# Fitting a nanobody to the helices of a TPR protein

How do you grip a surface where oily and charged side chains sit side by side? The target, a tetratricopeptide (TPR) domain protein from Bacteroidales, offers a mostly helical site that mixes aromatic rings with acids, amides and arginines. A binder has to cover the greasy patches without stranding polar groups away from water.

Target sequence: MHSQCRRLRAALVAAVLLLSAAVPARAQTADSEQLGRAIDYFQSGKYHEARLILQRLDGRYRLNPRFRAYLGVCHYYAWAYAEAAACLDSVIPRLSAFAPQERSFYCYAAAESHFQLQQYDRALPLYEQMLTLCQDNEKADAYYREGFIYMYREDWIAALDHFQNALVYYRRYRPEETARVAQIRNMIQGCCEKIKNKHG

Starting nanobody (VHH): QVQLVESGGGLVRPGGSLRLSCAASGSSLVFLYMGWYRQAPGKQRELVARINIDGFTKYADSVKGRFTISRDNAKNAVYLQMNSLKPEDTAVYYCNARDIGVRMEDYWGQGTQVTVSS

Co-folded model of the target and the binder:
């Protein structure tokens, strides 16, 4: 009974951390407890606290892809966009076995981080990937950001199309976001004026 | 939309056992964690047990060693094995889950009554 419980605990530690032979067993047990604490912080929205622990553990171990994704999300909420983008870009290709909704969340955080760094060529394919994976009530945010990306490229027709899609999804699923809806209507009008001026 | 459906509650003698089940219907959502809260008459709702997608658990001190939480990620289901039940475990037990999506929303079941009495 006791040896079976110890083997099950040891298997759990190995499954959630990539163990290093250079890390003593006592330290691995304490680090497994810290990982559990970081997961609880993350689940409670305490991203600063989770970030501190996960960043330390990432320095000592090769974290499971999900926990590296958690770290990337913690960086994103800490406005550490360069760290978030680097972390999430490295892990997203390794998530093909994950459910679509979970993958889309990480694509969103990565895309937003790249957007904030003004790295629009990197953000755009991540928003497109998010759109293929996410729930309909999450699509508006991606269309909204893509509208701006195409607007910055002066592709007024593509920007108009994406802002119109954003408007449809905000009105359908998030009608209480009245300030955002008003902003999108203004962006649509601006795109229309640019298109008319190019033809006129 | 997403509904959490509990089952397995009932009347049991002190020292007895019950197994609560909860499943998410009509959804392919991935839940960051699933768990159980309980509320006795005149008391505040309290966490009983919680299990995340990777199997990490948290238990209330009052149930450690007696209750075991588990989940089936493929079925989006969570289970609570309650052993050595005491009259103070009498409460309505609520299934709870939080998704891992852009909005990270909480979901609650309607509750199932557990009564421990002789």

Every structure and binding effect here comes from computational prediction, and none has been measured. Numbering runs sequentially along each chain, without an antibody scheme. Each round mutates the template, meaning the best design so far, and is compared with it.

## Round 1: Y33G, I53V, K58A

The binder's Tyr33, in CDR1, rests against target Gln43. In CDR2, Ile53 contacts target Arg66, and Lys58 forms a salt bridge with target Asp40.

With all three shortened, predicted affinity is far lower, and the model cannot place the nanobody reliably. Losing a ring, a methyl group and a charge together may remove too much support.

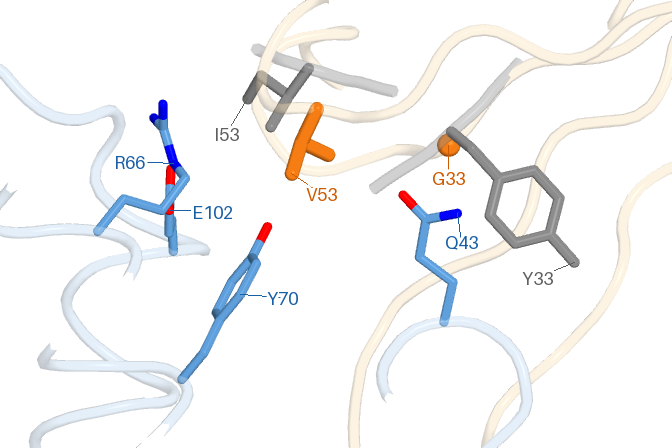
I53V and Y33G overlaid on the template's pose near target Gln43, Arg66 and Tyr70, with old side chains gray, new ones orange and target residues blue. Here and below, any dashes link polar atoms that lie close in one sampled model; the text counts only contacts that most of the models share.

## Round 2: F56L

Phe56 in CDR2 lies over the target's Gly36 and Ile39. Leucine in its place is predicted to bind much worse, and no dependable pose emerges. Glycine leaves the helix surface exposed, and a flat ring probably covers it better than a smaller, branched chain.

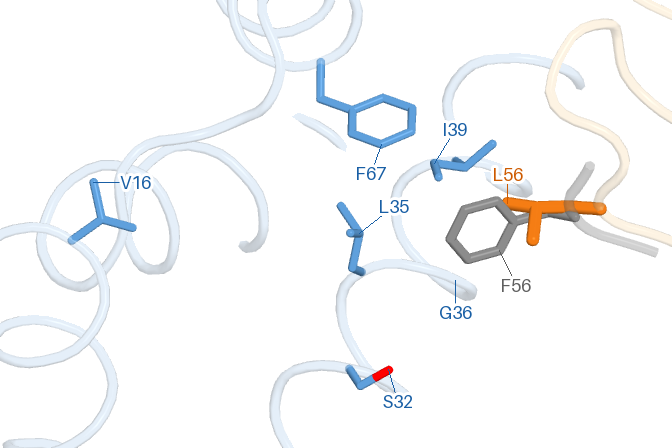
F56L beside target Leu35, Gly36, Ile39 and Phe67.

## Round 3: N52H, V102I, M104F

Asn52 in CDR2 hydrogen-bonds to target Gln43. In CDR3, Val102 meets the target's Tyr108 and Glu138, while Met104 touches its Phe42 and Phe105.

These mutations are expected to enhance affinity, and the variant becomes the template. His52 contacts target Ile39 and Phe67 and hydrogen-bonds to Tyr70. Ile102 keeps a backbone hydrogen bond to target Glu138 and adds Phe105 and Asp141 as neighbors, whereas Phe104 finds no lasting partner.

The binder's Tyr33 also gains a hydrogen bond to the target's Ile39 backbone, though its Val30 and Leu32 give up contacts. Better coverage of hydrophobic patches may explain the gain, but no single mutation can claim it.

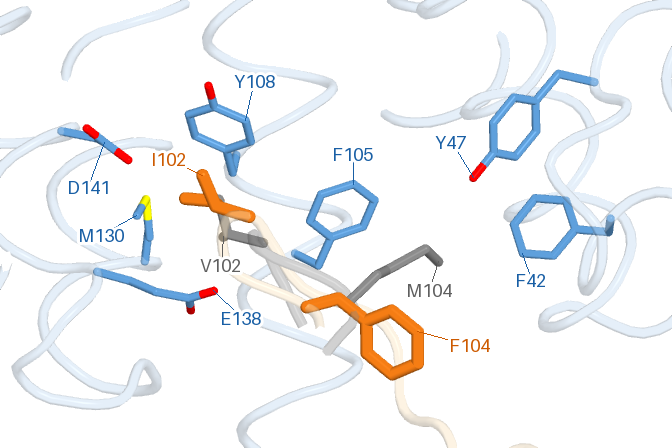
V102I and M104F with target Phe42, Phe105, Tyr108, Glu138 and Asp141.

## Round 4: D54Y, G55R, T57F

In CDR2, Asp54 pairs with target Arg66 and touches Phe67. The binder's Gly55 grazes target Leu12, and its Thr57 has no consistent contact.

The bulkier loop is predicted to bind far worse, and its placement becomes uncertain. Removing an acid and adding a positive charge near target Arg66 is a plausible cause, as is crowding.

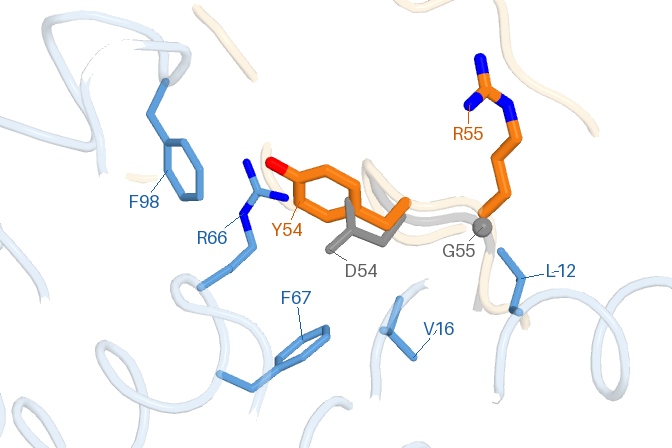
D54Y and G55R overlaid on the template's pose near target Leu12, Val16, Arg66 and Phe67.

## Round 5: R50W

Arg50 in CDR2 makes a salt bridge with target Asp40 and a hydrogen bond with Gln43. Predicted affinity is higher with tryptophan, so this mutation is carried forward.

The indole spreads across the target's Ile39, Asp40 and Gln43. Burying that surface seems to be worth more than the ion pair, perhaps because the binder's Lys58 can already balance the acid.

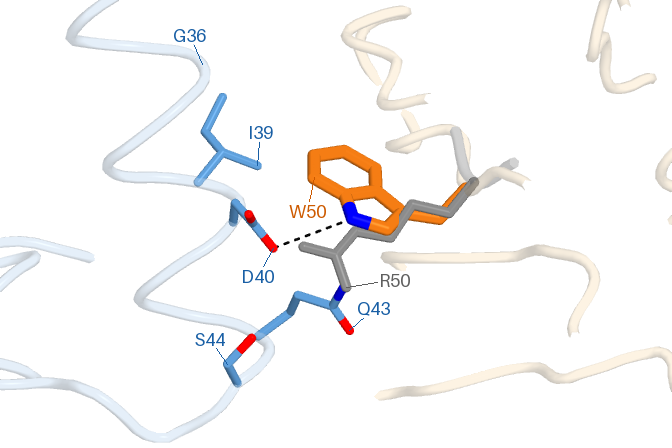
R50W next to target Ile39, Asp40 and Gln43.

## Round 6: W50R, H52N, D106E

Two CDR2 residues revert: Trp50, which covers target Ile39, Asp40 and Gln43, and His52, which meets target Ile39, Phe67 and Tyr70. The binder's Asp106, in CDR3, has no regular partner.

The combination is expected to reduce affinity sharply. Arg50 and Asn52 recover their original polar contacts, and Glu106 stays unengaged. Neither reverted residue reaches target Ile39, and the binder's Tyr33 lets go of it too, suggesting that covering this isoleucine matters.

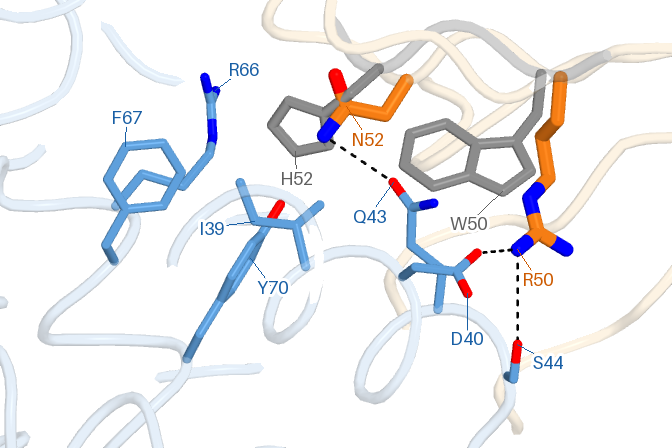
W50R and H52N among target Ile39, Asp40, Gln43, Phe67 and Tyr70.

## Round 7: R98K, D99S

In CDR3, Arg98 leans on target Gln43 and hydrogen-bonds to its backbone, while Asp99 just brushes target Gln101. The double mutant is predicted to bind better and takes over as the template.

Lys98 still touches target Gln43 but lacks the hydrogen bond, and Ser99 makes no persistent contact. Elsewhere, the binder's Leu32 gains target Tyr70. These contacts do not clearly explain the improvement.

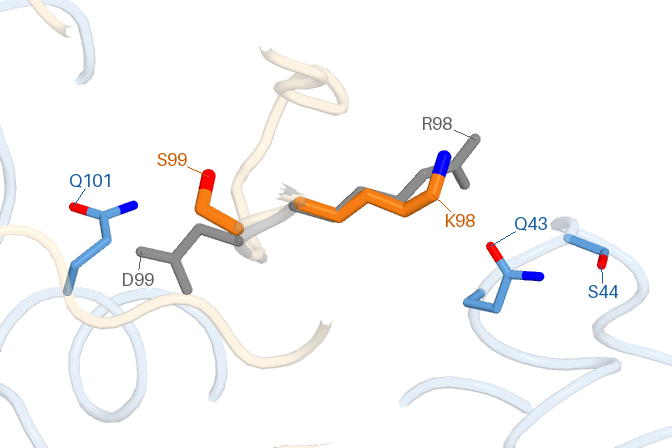
R98K and D99S near target Gln43, Ser44 and Gln101.

## Round 8: L32F

Leu32 in CDR1 sits against the target's Tyr70 and Glu102. Phenylalanine gives a much lower predicted affinity, with no trustworthy binding arrangement. The space may be too tight for a rigid ring.

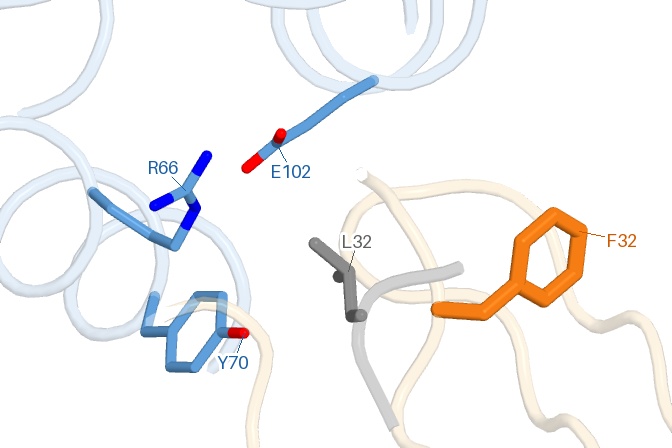
L32F overlaid on the template's pose beside target Arg66, Tyr70 and Glu102.

## Round 9: Y33F, H52Y, I100L

The binder's Tyr33 hydrogen-bonds to the target's Ile39 backbone, and its His52 to target Tyr70. Ile100 in CDR3 nestles among target Phe42, Glu102, Phe105 and Tyr106, with a backbone hydrogen bond to Gln101.

Conservative as it looks, this variant is predicted to bind far worse. Phe33 keeps its packing but has no hydroxyl to bond with, and Leu100 loses target Gln101 and Glu102. Tyr52 retains the histidine's partners, yet nearby Asp54 and Phe56 shed contacts. Several small misfits probably add up.

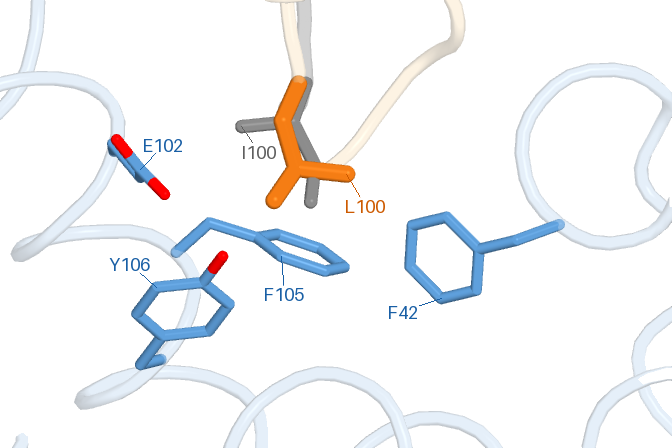
I100L among target Phe42, Glu102, Phe105 and Tyr106.

## Round 10: L29Q, L32R, Y33V

All three mutations fall in CDR1. Leu29 contacts target Gln101 and Gln135, Leu32 meets target Tyr70 and Glu102, and Tyr33 lies against target Ile39 and Gln43.

Predicted affinity is much lower. Arg32 forms a salt bridge with target Glu102 and hydrogen bonds with Tyr70 and Tyr106, but also approaches the positive Arg66. Gln29 only skims its neighbors, and Val33 loses target Ile39. The new polar bonds apparently cannot offset the repulsion and lost packing.

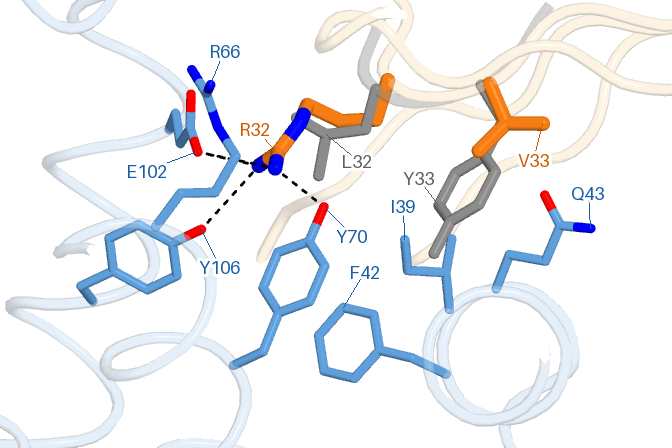
L32R and Y33V with target Ile39, Gln43, Arg66, Tyr70, Glu102 and Tyr106.

## Round 11: H52M, K98N, R103D

The binder's His52 bonds to target Tyr70, and its Lys98 touches target Gln43. Arg103 in CDR3 pairs with target Asp141 while lying close to the like-charged Arg174.

This set is expected to reduce affinity greatly, and the model settles on no reliable complex. Methionine cannot reproduce histidine's hydrogen bonding, and Asp103 would face the target's acidic Asp141, so either could contribute.

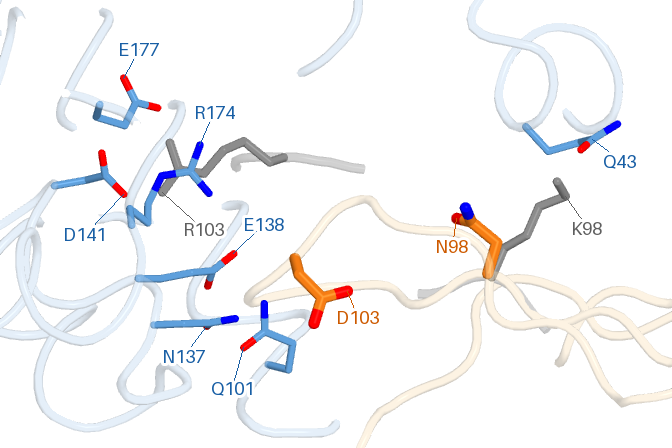
R103D and K98N overlaid on the template's pose near target Gln43, Glu138, Asp141 and Arg174.

## Round 12: Y33A, K58P

Tyr33 links CDR1 to target Ile39 and Gln43, while Lys58 ties CDR2 to target Asp40. The pair of replacements is predicted to bind much worse.

Ala33 hardly reaches target Gln43, and Pro58 makes no stable contact. That helix loses two holds at once, and proline may also distort the binder's backbone.

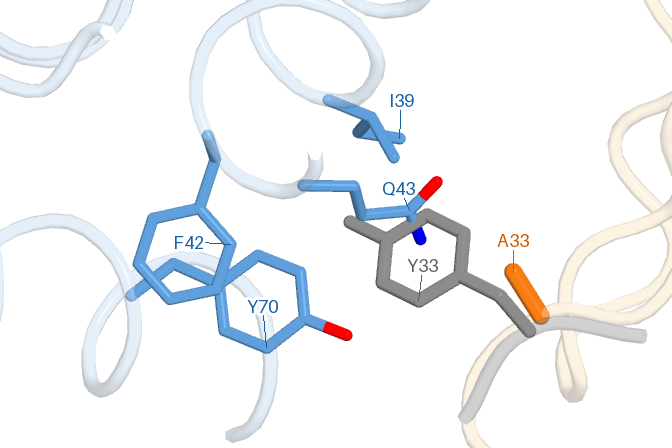
Y33A near target Ile39, Phe42, Gln43 and Tyr70.

## Round 13: L32I, Y33R, R103K

In the template, Leu32 touches target Tyr70 and Glu102, Tyr33 bonds to target Ile39, and Arg103 pairs with target Asp141. Predicted affinity is lower after these mutations.

Ile32 makes only glancing contacts, Arg33 keeps just target Gln43, and Lys103 loses the salt bridge. The binder's Trp50 and Lys58 also loosen around target Asp40. Its Phe104 gains target Phe42, Gln43 and Phe105, seemingly too little to compensate.

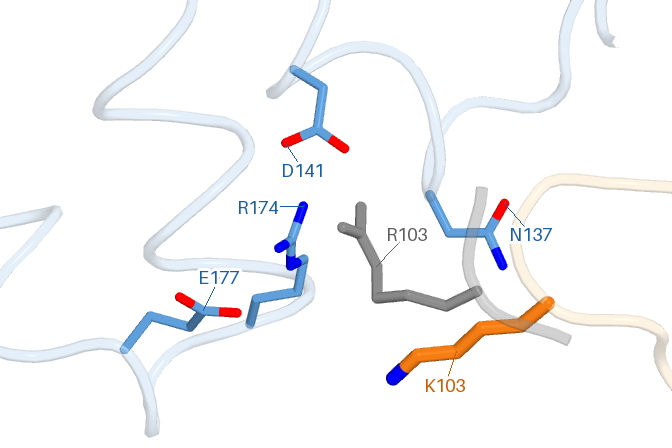
R103K near target Asn137, Asp141, Arg174 and Glu177.

## Round 14: G101Q

Gly101 in CDR3 lightly touches the target's Tyr77, Gln101, Phe105 and Glu138. With glutamine, predicted affinity is essentially unchanged, and the template stays. The new side chain only brushes the surface, so it appears to find room but no useful partner.

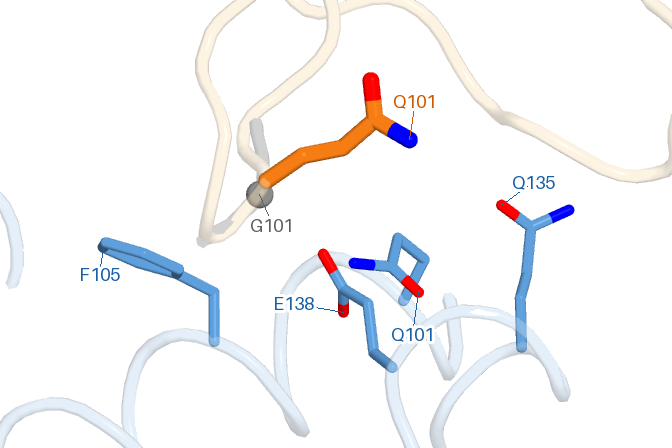
G101Q on the binder beside target Gln101, Phe105, Gln135 and Glu138.

## Round 15: L29F, G101R

Leu29 in CDR1 rests on target Gln101 and Gln135, and Gly101 in CDR3 sits loosely near target Glu138. Enlarging both is expected to reduce affinity.

Phe29 keeps the same neighbors, and Arg101 gains a salt bridge to target Glu138 and a hydrogen bond to Asn137. However, the binder's Ile100 loses its backbone bond, and its Ile102 and Arg103 lose target Asp141. Since glutamine is tolerated at binder position 101, arginine's new bonds may be pulling the loop out of place, though Phe29 could share the blame.

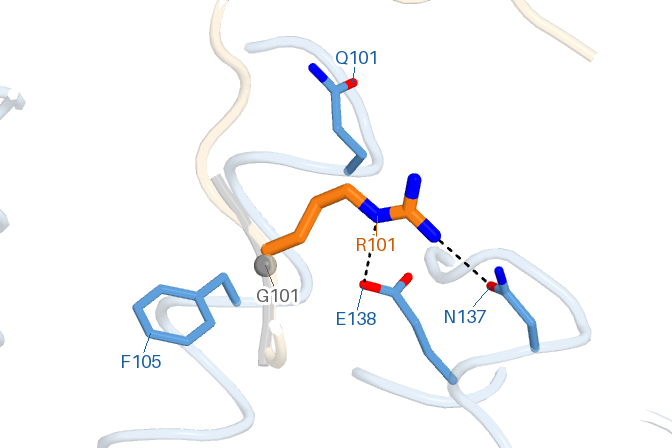
G101R near target Gln101, Phe105, Asn137 and Glu138.

## Round 16: L29I, Y33F

In CDR1, Leu29 meets target Gln101 and Gln135, while Tyr33 hydrogen-bonds to the target's Ile39 backbone. The variant is predicted to bind far worse, and its pose is unresolved. The missing hydroxyl is a suspect, but Phe33 still allows a pose in round 9, so isoleucine's different branching may matter too.

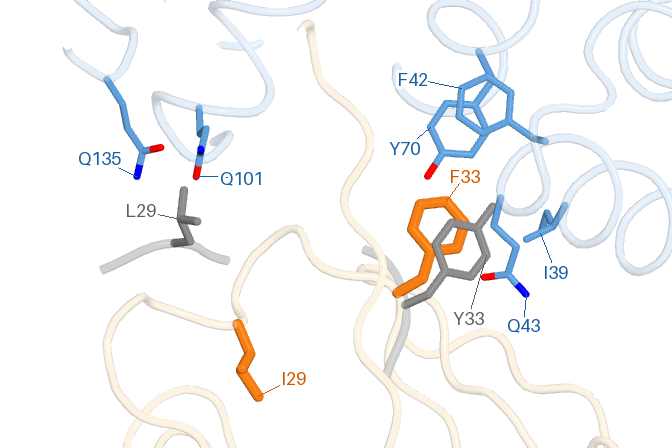
Y33F and L29I overlaid on the template's pose near target Ile39, Gln43, Gln101 and Gln135.

## What this target wants

The best design is the template from round 7, carrying R50W, N52H, R98K, D99S, V102I and M104F. Its interface is modelled with confidence, and its predicted affinity is far higher than the starting nanobody's.

Final sequence: QVQLVESGGGLVRPGGSLRLSCAASGSSLVFLYMGWYRQAPGKQRELVAWIHIDGFTKYADSVKGRFTISRDNAKNAVYLQMNSLKPEDTAVYYCNAKSIGIRFEDYWGQGTQVTVSS

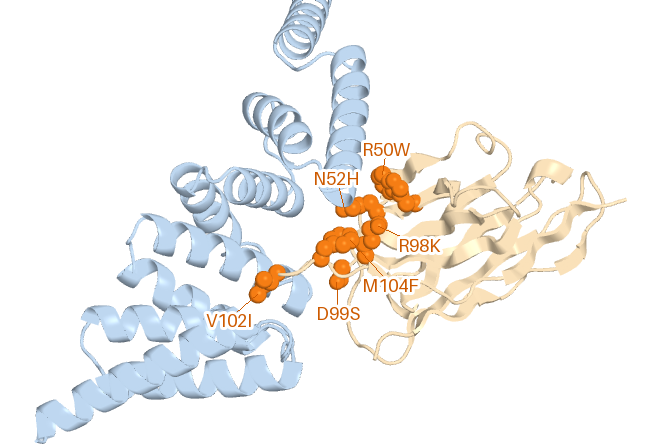
The final complex, with the target pale blue, the binder pale orange and side chains that differ from the start as orange spheres.

The predictions favor a cluster of rings around target Ile39, supplied by the binder's Tyr33, Trp50, His52 and Phe56. Single mutations support tryptophan over arginine at 50 and phenylalanine over leucine at 56. Tyr33 and His52 add hydrogen bonds, and every variant that replaces either is predicted to bind worse, although always with other mutations present.

Aliphatic side chains appear to suit the target's aromatic patches: Leu32 against target Tyr70, Ile100 among target Phe42, Phe105 and Tyr106, and Ile102 against target Tyr108. The favored design also keeps the binder's Asp54, Lys58 and Arg103 opposite the target's Arg66, Asp40 and Asp141, respectively.

The predictions argue against shrinking the ring cluster, putting phenylalanine at binder position 32, or assuming that similar residues are interchangeable. They also discourage adding a salt bridge at the expense of existing packing and backbone hydrogen bonds.